# Mutating a minibinder against TusA

The target is the sulfurtransferase TusA from Buchnera aphidicola.

Target sequence: MALTILNLTQFKCPDTIFMLKKNIRNLNNKNIILILTCDISTKWEIPLFCKFMKYQLITKEITYQPYKFLIKKNKK

Starting binder sequence: SSRIERIFDELLRKNPDLRDLIRALKSAFREFGPEALFLLQILANAYKRSESMLERLLEKMEDEGFEKVAIKVRENPEKFKEAMELFQRYWENQ

Here is the predicted structure of the unmutated complex.
Amino acid sequence: MALTILNLTQFKCPDTIFMLKKNIRNLNNKNIILILTCDISTKWEIPLFCKFMKYQLITKEITYQPYKFLIKKNKK
Amino acid sequence: SSRIERIFDELLRKNPDLRDLIRALKSAFREFGPEALFLLQILANAYKRSESMLERLLEKMEDEGFEKVAIKVRENPEKFKEAMELFQRYWENQ
Repeated sequence: MALTILNLTQFKCPDTIFMLKKNIRNLNNKNIILILTCDISTKWEIPLFCKFMKYQLITKEITYQPYKFLIKKNKK
Repeated sequence: SSRIERIFDELLRKNPDLRDLIRALKSAFREFGPEALFLLQILANAYKRSESMLERLLEKMEDEGFEKVAIKVRENPEKFKEAMELFQRYWENQ
């Protein structure tokens, strides 16, 4: 398994979630993905995204910016 | 059939006044998968906050290929909001 870092800290609402969608589609299902954001709306949007896509949300660190979300596309 | 499709089928039975919207949402799910529902939920949440944010999100969705469902949302934003609230209630009760 490899770690992929997806740095979205330069984006603001609503662009952040669209850039997430665009970039994560092509990532390898076996990768662990670390998502970095500054957009406050991602605090609830990324967990929601994981719920709908059935991705595993491994950890979230949302106390201070940048917010960090460790996810895996394949729940296996 | 998927849990999501079963929810749409139940909503169609119980809400004839929302039929066109619910069909459009189901069709978007069939064509694009759960990504479409995520974006539609973000859109519904933005509608509650700001009409200008709703329009920005609709433009982004159209750019991403969700024109068919975006047309239906623009035709009846209040019914779209209703449909997504009903979907969310069923989804959360599962």

Every structure and change in binding described here is a computed prediction, not a measurement.

Candidate 1. If I introduce F29Y+K60R into the starting binder, does binding go down? Prediction: no, it goes up. On binder helix 4, R60 does what the lysine did, forming a salt bridge with target D15 and resting against target F18. Position 29, on helix 2, makes no lasting target contact with either ring. Arginine's broad, flat charged group may suit a spot between an acid and an aromatic ring, but the two mutations cannot be credited separately. Both carry forward into the parent, the best design so far.

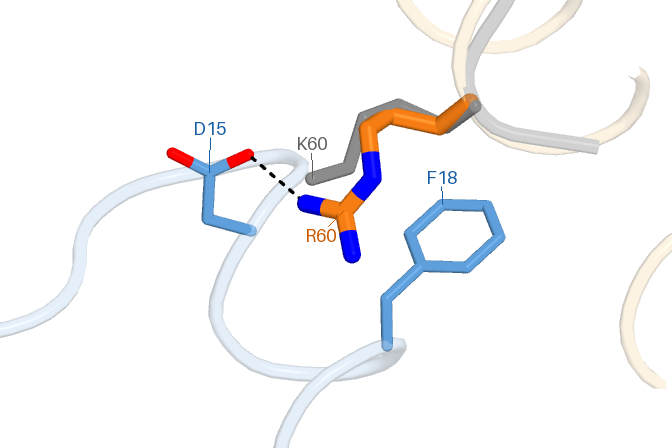
K60R beside target D15 and F18, with the old side chain in gray, the new one in orange and target residues in blue. Each close-up shows one of several predicted models, with close polar atoms joined by dashes; the text goes by what most predictions agree on, which may be fewer bonds.

Candidate 2. Would F38Y+L39F tighten or loosen the grip on the target? Prediction: loosen it, by a lot. On helix 3, Y38 keeps the phenylalanine's contacts with target I17, L48, F49 and F52 and adds a hydrogen bond to the backbone of target E45. F39 reaches beyond target F18 and K21 to I17 and F49. Despite further gains elsewhere, binder E35 loses its salt bridge to target K21, and binder P34 leaves target M53. The added bulk may be changing how the helix sits.

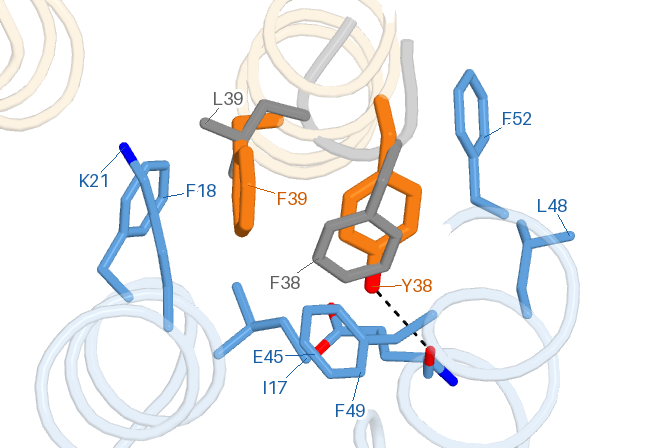
F38Y+L39F among target I17, F18, K21, E45, L48, F49 and F52.

Candidate 3. If we introduce I42V, should we expect the binder to improve? Prediction: yes, improvement is expected. The parent's isoleucine on helix 3 lies against target W44 and E45, while valine, one carbon smaller, lies against I17 and W44. Trading a charged neighbor for a hydrophobic one plausibly suits this nonpolar side chain. I42V joins the parent.

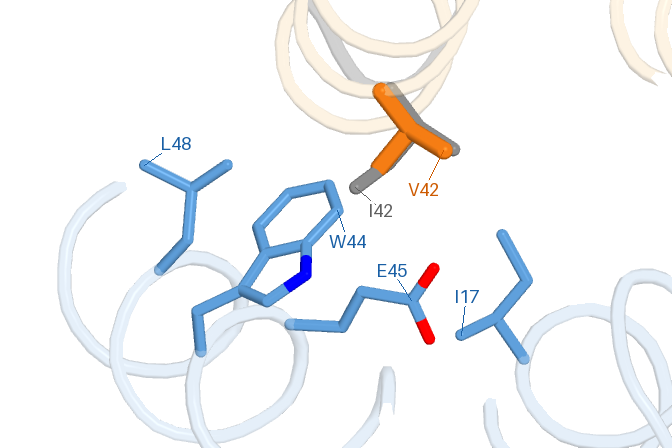
I42V with target I17, W44, E45 and L48.

Candidate 4. Does E35D+E92D damage the interface? Prediction: yes, binding likely suffers badly. Each mutation keeps a negative charge but shortens its reach. On helix 3, E35 pairs with target K21 and R25 and also packs against K21, whereas D35 keeps only the K21 salt bridge. On helix 6, D92 gives up the bridge to target K51. Binder P34 and Q41 lose their packing too, so the effect seems to spread beyond the two acids.

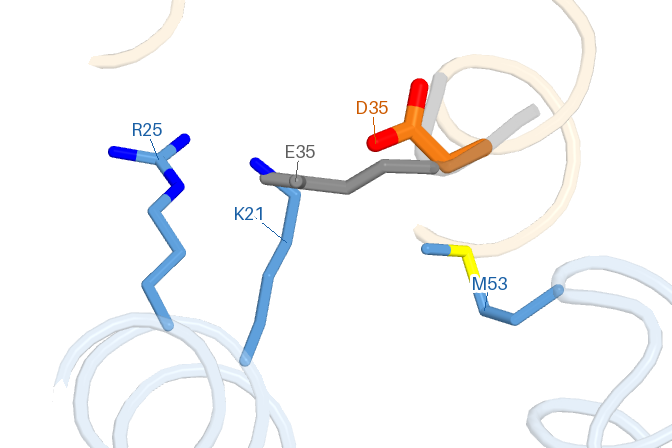
E35D near target K21, R25 and M53.

Candidate 5. How should E35D+F87L rank against the parent in binding the target? Prediction: far below it. This time D35 pairs with target R25 and touches target M53, but lets go of K21. On helix 6, L87 loses the contact that phenylalanine makes with target F52. Either mutation could be costly, though aspartate again engages just one of the two basic residues, suggesting that it takes glutamate's length to span them.

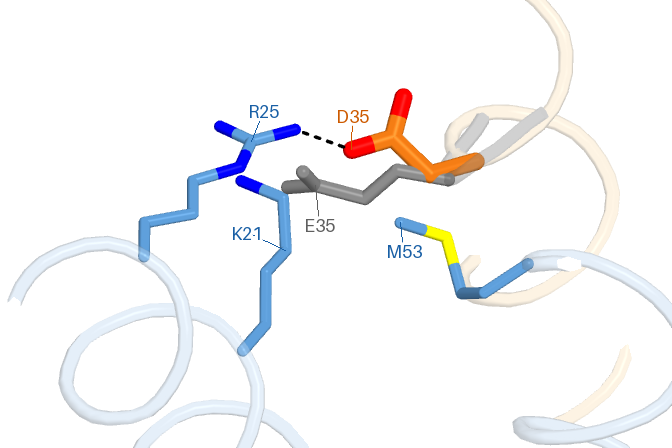
E35D alongside target K21, R25 and M53.

Candidate 6. If I introduce E35P+R49W, does binding go down? Prediction: yes, it drops sharply. No reliable bound arrangement emerges, so there are no new contacts to read. In the parent, the loop residue R49 only grazes target W44, while E35 holds target K21 and R25. Proline cannot form those salt bridges, which is a plausible cause, although the new tryptophan may contribute.

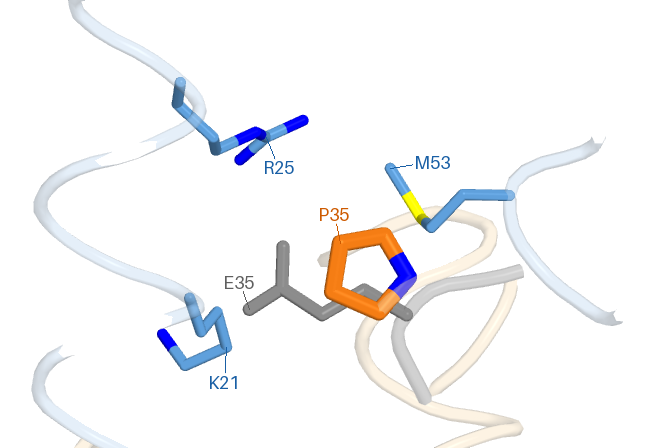
E35P with target K21, R25 and M53.

Candidate 7. Would V42Y+M61V tighten or loosen the grip? Prediction: loosen it. Y42 keeps valine's contacts with target I17 and W44, extends to P14 and E45, and hydrogen-bonds to E45. On helix 4, V61 still touches target F18, as the methionine does. However, binder F38 loses target E45, and binder L57 loses target F18. The large ring may be winning its contacts at its neighbors' expense, though the shorter residue at 61 could also matter.

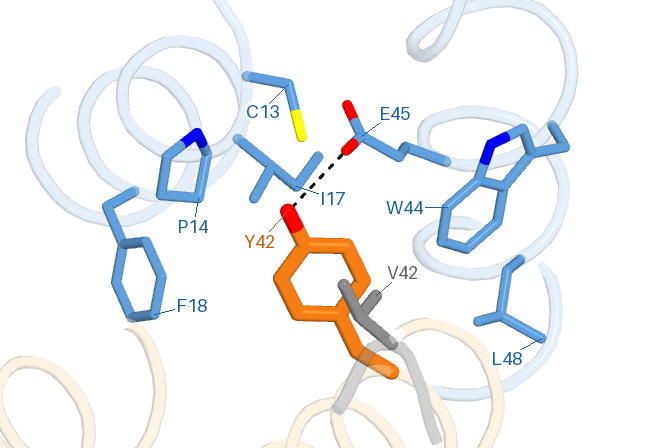
V42Y among target C13, P14, I17, F18, W44, E45 and L48.

Candidate 8. Should we expect V42P+L57F to improve the binder? Prediction: no, expect a steep decline. The binder cannot be placed on the target with any certainty. In the parent, V42 meets target I17 and W44, and L57 on helix 4 meets target P14 and F18. Proline is compact like valine, but it lacks the backbone hydrogen that helps hold a helix together. It may distort helix 3, while phenylalanine may crowd the space that leucine fills.

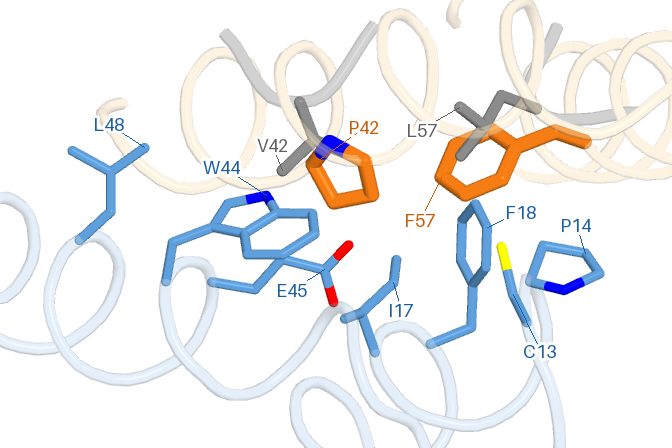
V42P+L57F with target P14, I17, F18, W44 and their neighbors.

Candidate 9. Can you tell me whether F38M damages the interface? Prediction: yes, binding likely suffers a great deal. Methionine still reaches target I17, L48, F49 and F52, but misses E45. Nearby, binder P34 and Q41 lose target M53 and F52 respectively, and new contacts from binder L43 and R56 do not make up the difference. Since this is a lone mutation, being hydrophobic is evidently not enough at 38. The patch probably prefers phenylalanine's rigid, flat, nonpolar ring.

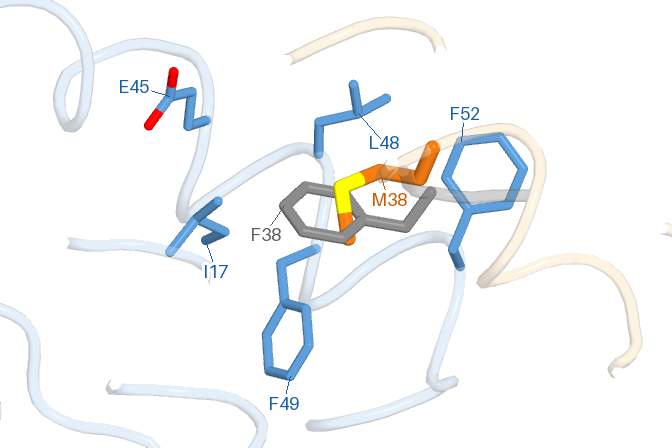
F38M among target I17, E45, L48, F49 and F52.

Candidate 10. Where should R56S+R60Y rank against the parent? Prediction: far below it. The modelled complex is too uncertain to show what the new side chains do. In the parent, these helix 4 arginines cover target P14, D15 and F18. Serine is probably too short to replace R56 against P14, and tyrosine has no positive charge to pair with D15 as R60 does. Either loss could unsettle this side of the interface.

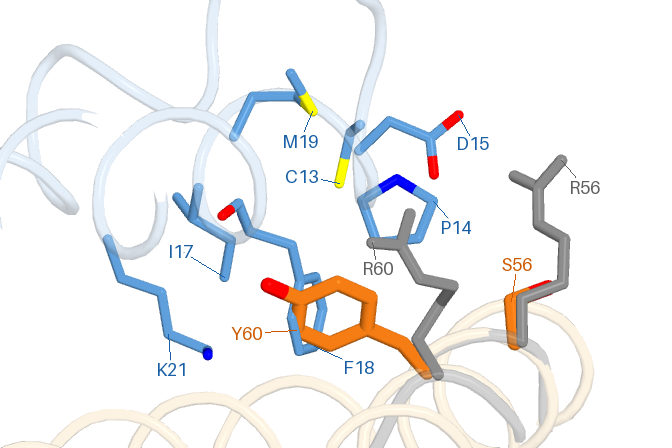
R56S+R60Y laid onto the parent's pose, near target P14, D15, F18 and their neighbors.

Candidate 11. So if I introduce M53L+W91Y, does binding go down? Prediction: no, it goes up. On helix 4, binder L53 keeps the methionine's contact with target C13 but drops P14. On helix 6, Y91 lies against target K51 and F52, just as the tryptophan does, so a smaller aromatic ring appears sufficient there. The contacts do not explain the gain or show which mutation supplies it. Both join the parent.

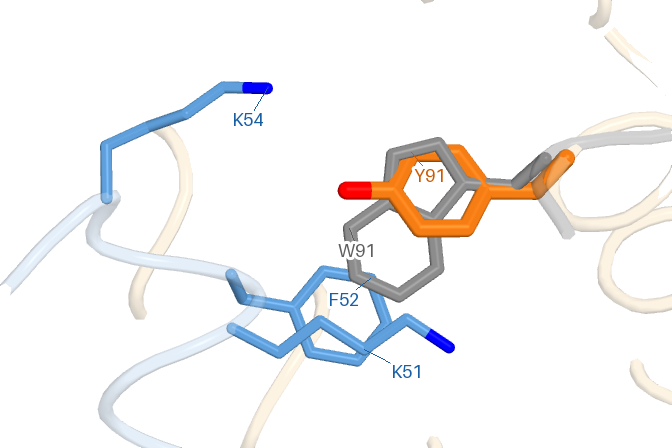
W91Y beside target K51, F52 and K54.

Candidate 12. Would Q88L+E92D tighten or loosen the grip on the target? Prediction: tighten it. On helix 6, L88 only brushes target K51 and F52, like the glutamine before it. D92 keeps the salt bridge to target K51, and binder Y91 gains a hydrogen bond to that lysine's backbone. The same E92D loses its bridge in candidate 4, so whether the shorter acid reaches seems to depend on the rest of the binder. The pair may let this helix settle more snugly, and both mutations carry forward.

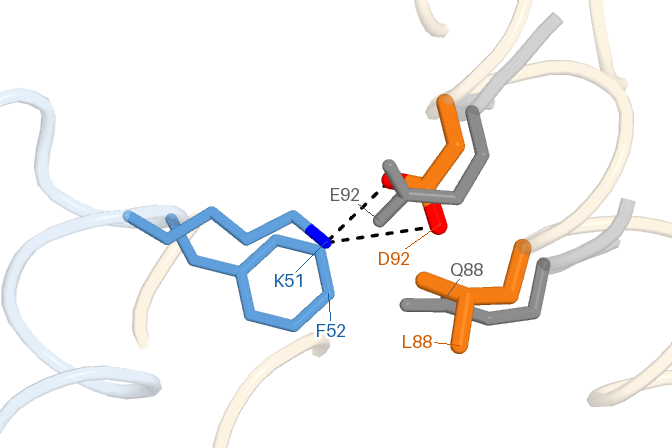
Q88L+E92D beside target K51 and F52.

Candidate 13. If we introduce N45D+F66Y, should the binder improve? Prediction: no, expect no meaningful change. On helix 3, D45 leans on target W44 much as the similarly shaped asparagine does. Position 66, on helix 5, has no consistent target contact before or after. Binder L53 slips away from target C13 with no apparent net cost, and the parent stays as it is.

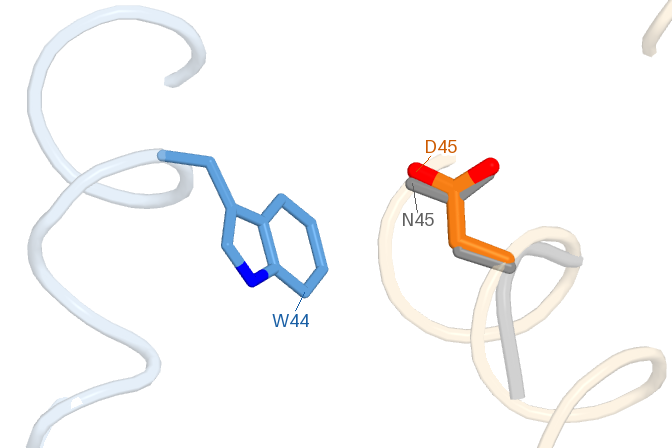
N45D next to target W44.

Candidate 14. Does L37Y+E64F damage the interface? Prediction: yes, binding likely suffers severely. This candidate yields no trustworthy model of the complex, so any explanation rests on the parent. There, L37 on helix 3 sits against target F52, while E64 on helix 4 touches target F18 and pairs with target K21. Phenylalanine removes that charge pairing, and two new rings may be more than the surface can accommodate.

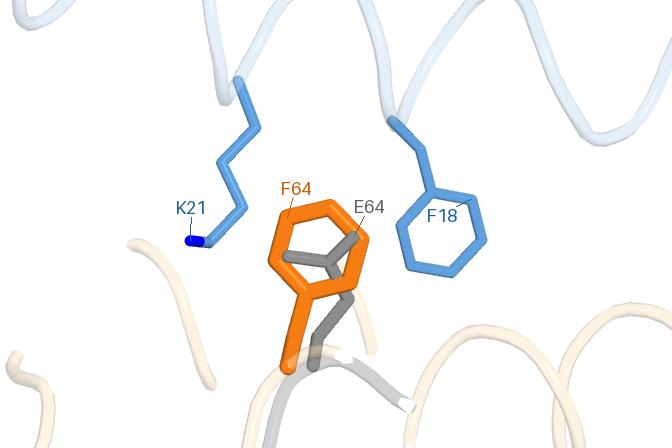
E64F with target F18 and K21.

Candidate 15. How should E64Y rank against the parent in binding the target? Prediction: below it. Tyrosine preserves the packing against target F18 but cannot form glutamate's salt bridge with target K21. With no other mutation involved, this suggests that the negative charge at 64 is useful, and that offering F18 an aromatic partner does not replace it.

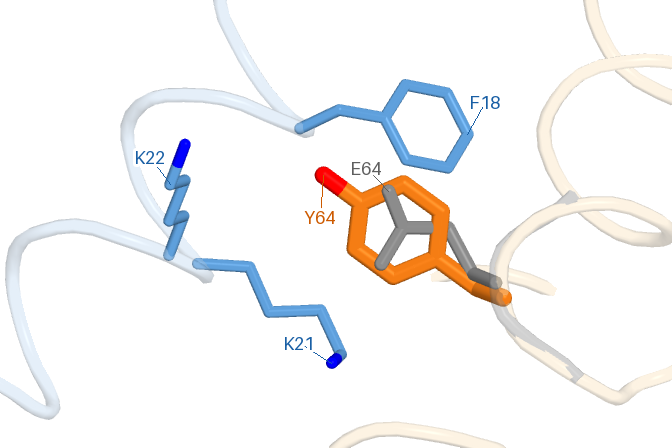
E64Y near target F18, K21 and K22.

Candidate 16. If I introduce F38Y on its own, does binding go down? Prediction: yes, it drops a long way. As in candidate 2, the ring still meets target I17, L48, F49 and F52 and gains a hydrogen bond to the backbone of target E45, here replacing the parent's packing on that residue. The only chemical addition is a hydroxyl group. Making room for it and stripping away its water in such a hydrophobic patch probably costs more than the hydrogen bond returns.

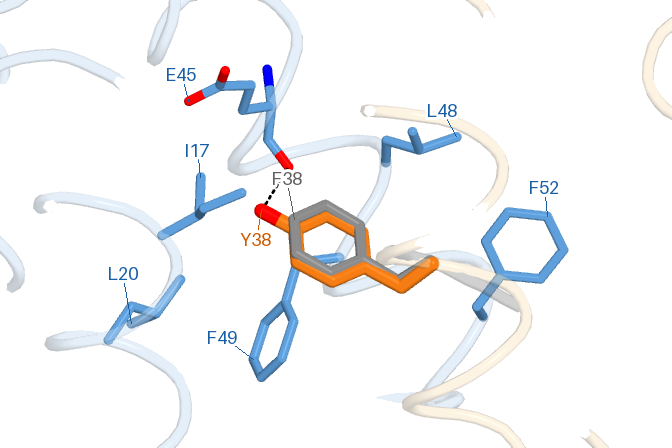
F38Y among target I17, L20, E45, L48, F49 and F52.

Candidate 17. Would E64S+F87Y tighten or loosen the grip? Prediction: loosen it considerably. The short, neutral S64 loses the salt bridge to target K21 and hardly reaches target F18. Position 87 only skims target F52 with either ring, but binder Y91 now loses its own packing on F52. The result fits a preference for glutamate at 64, though the disturbance on helix 6 may share the blame.

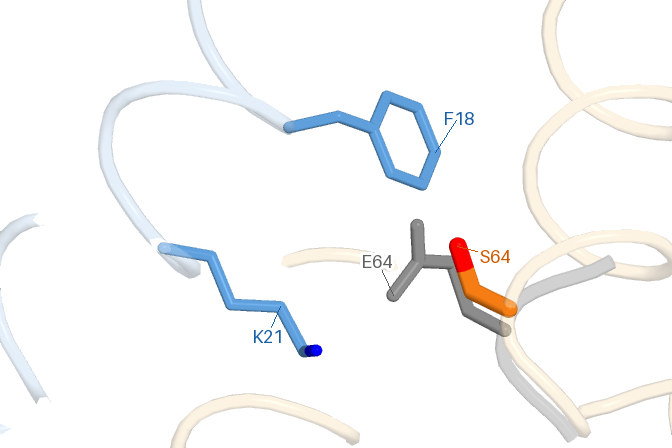
E64S beside target F18 and K21.

Candidate 18. Should we expect P34Y+Q41L to improve the binder? Prediction: no, expect a large decline. On helix 3, Y34 trades proline's contact with target M53 for F52 and K54, while L41 keeps target L48 and adds F52. Meanwhile, binder F38 loses target E45 and F52, and binder Y91 loses its hydrogen bond to target K51. The new side chains may be displacing better placed ones around F52.

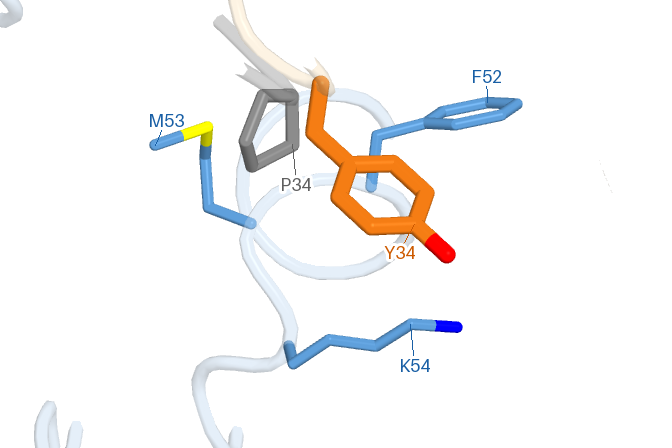
P34Y near target F52, M53 and K54.

Candidate 19. Can you tell me whether Q94N damages the interface? Prediction: no, binding likely holds about level. This residue sits at the binder's C-terminal tip, where neither glutamine nor asparagine stays in touch with the target. Shortening an amide side chain there would be expected to matter little, and the mutation is not kept.

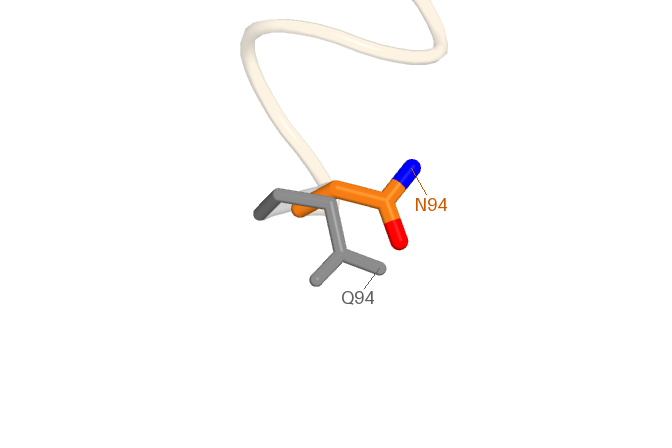
Q94N, with no target residue close enough to be drawn.

The best design overall is candidate 12, which carries F29Y+I42V+M53L+K60R+Q88L+W91Y+E92D. It is predicted to bind far better than the starting design, and its interface is modelled with confidence.

Final binder sequence: SSRIERIFDELLRKNPDLRDLIRALKSAYREFGPEALFLLQVLANAYKRSESLLERLLERMEDEGFEKVAIKVRENPEKFKEAMELFLRYYDNQ

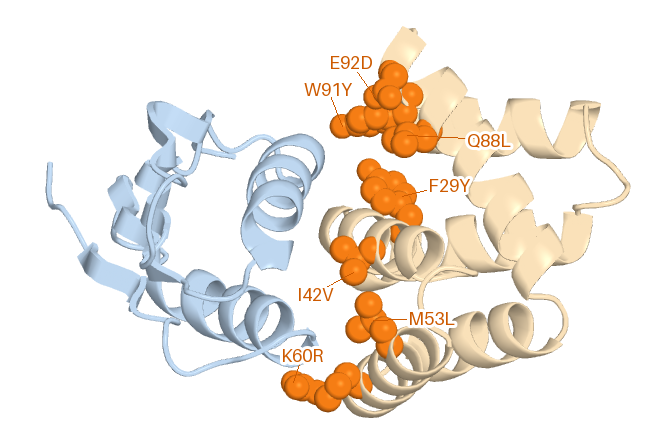
The final complex, with the target in pale blue, the binder in pale orange and the side chains that differ from the start as orange spheres.

So what does TusA want from a binder? The predictions favor closely fitted hydrophobic packing with matched charges around it. On binder helix 3, phenylalanine at 38 suits the patch formed by target I17, L48, F49 and F52, and both tyrosine and methionine fare far worse. At 42, facing target I17 and W44, compact valine is preferred to isoleucine. Binder P34, L37, L39 and Q41 complete this face, while L53, R56, L57 and M61 on helix 4 cover target C13, P14 and F18.

Around that core, the favored design has glutamate at 35 to span target K21 and R25, glutamate at 64 for target K21, and arginine at 60 for target D15. On helix 6, it places an aromatic ring at 91 against target K51 and F52, with an acid at 92 pairing with K51. Apart from those at 38, 42 and 64, these preferences rest on paired mutations and are less certain.

The predictions argue against removing the charge at 64, shortening the acid at 35, putting new prolines into helix 3 or crowding its contact face with larger rings. An added contact or hydrogen bond is a poor guide on its own, so check what the neighboring residues give up to make room for it.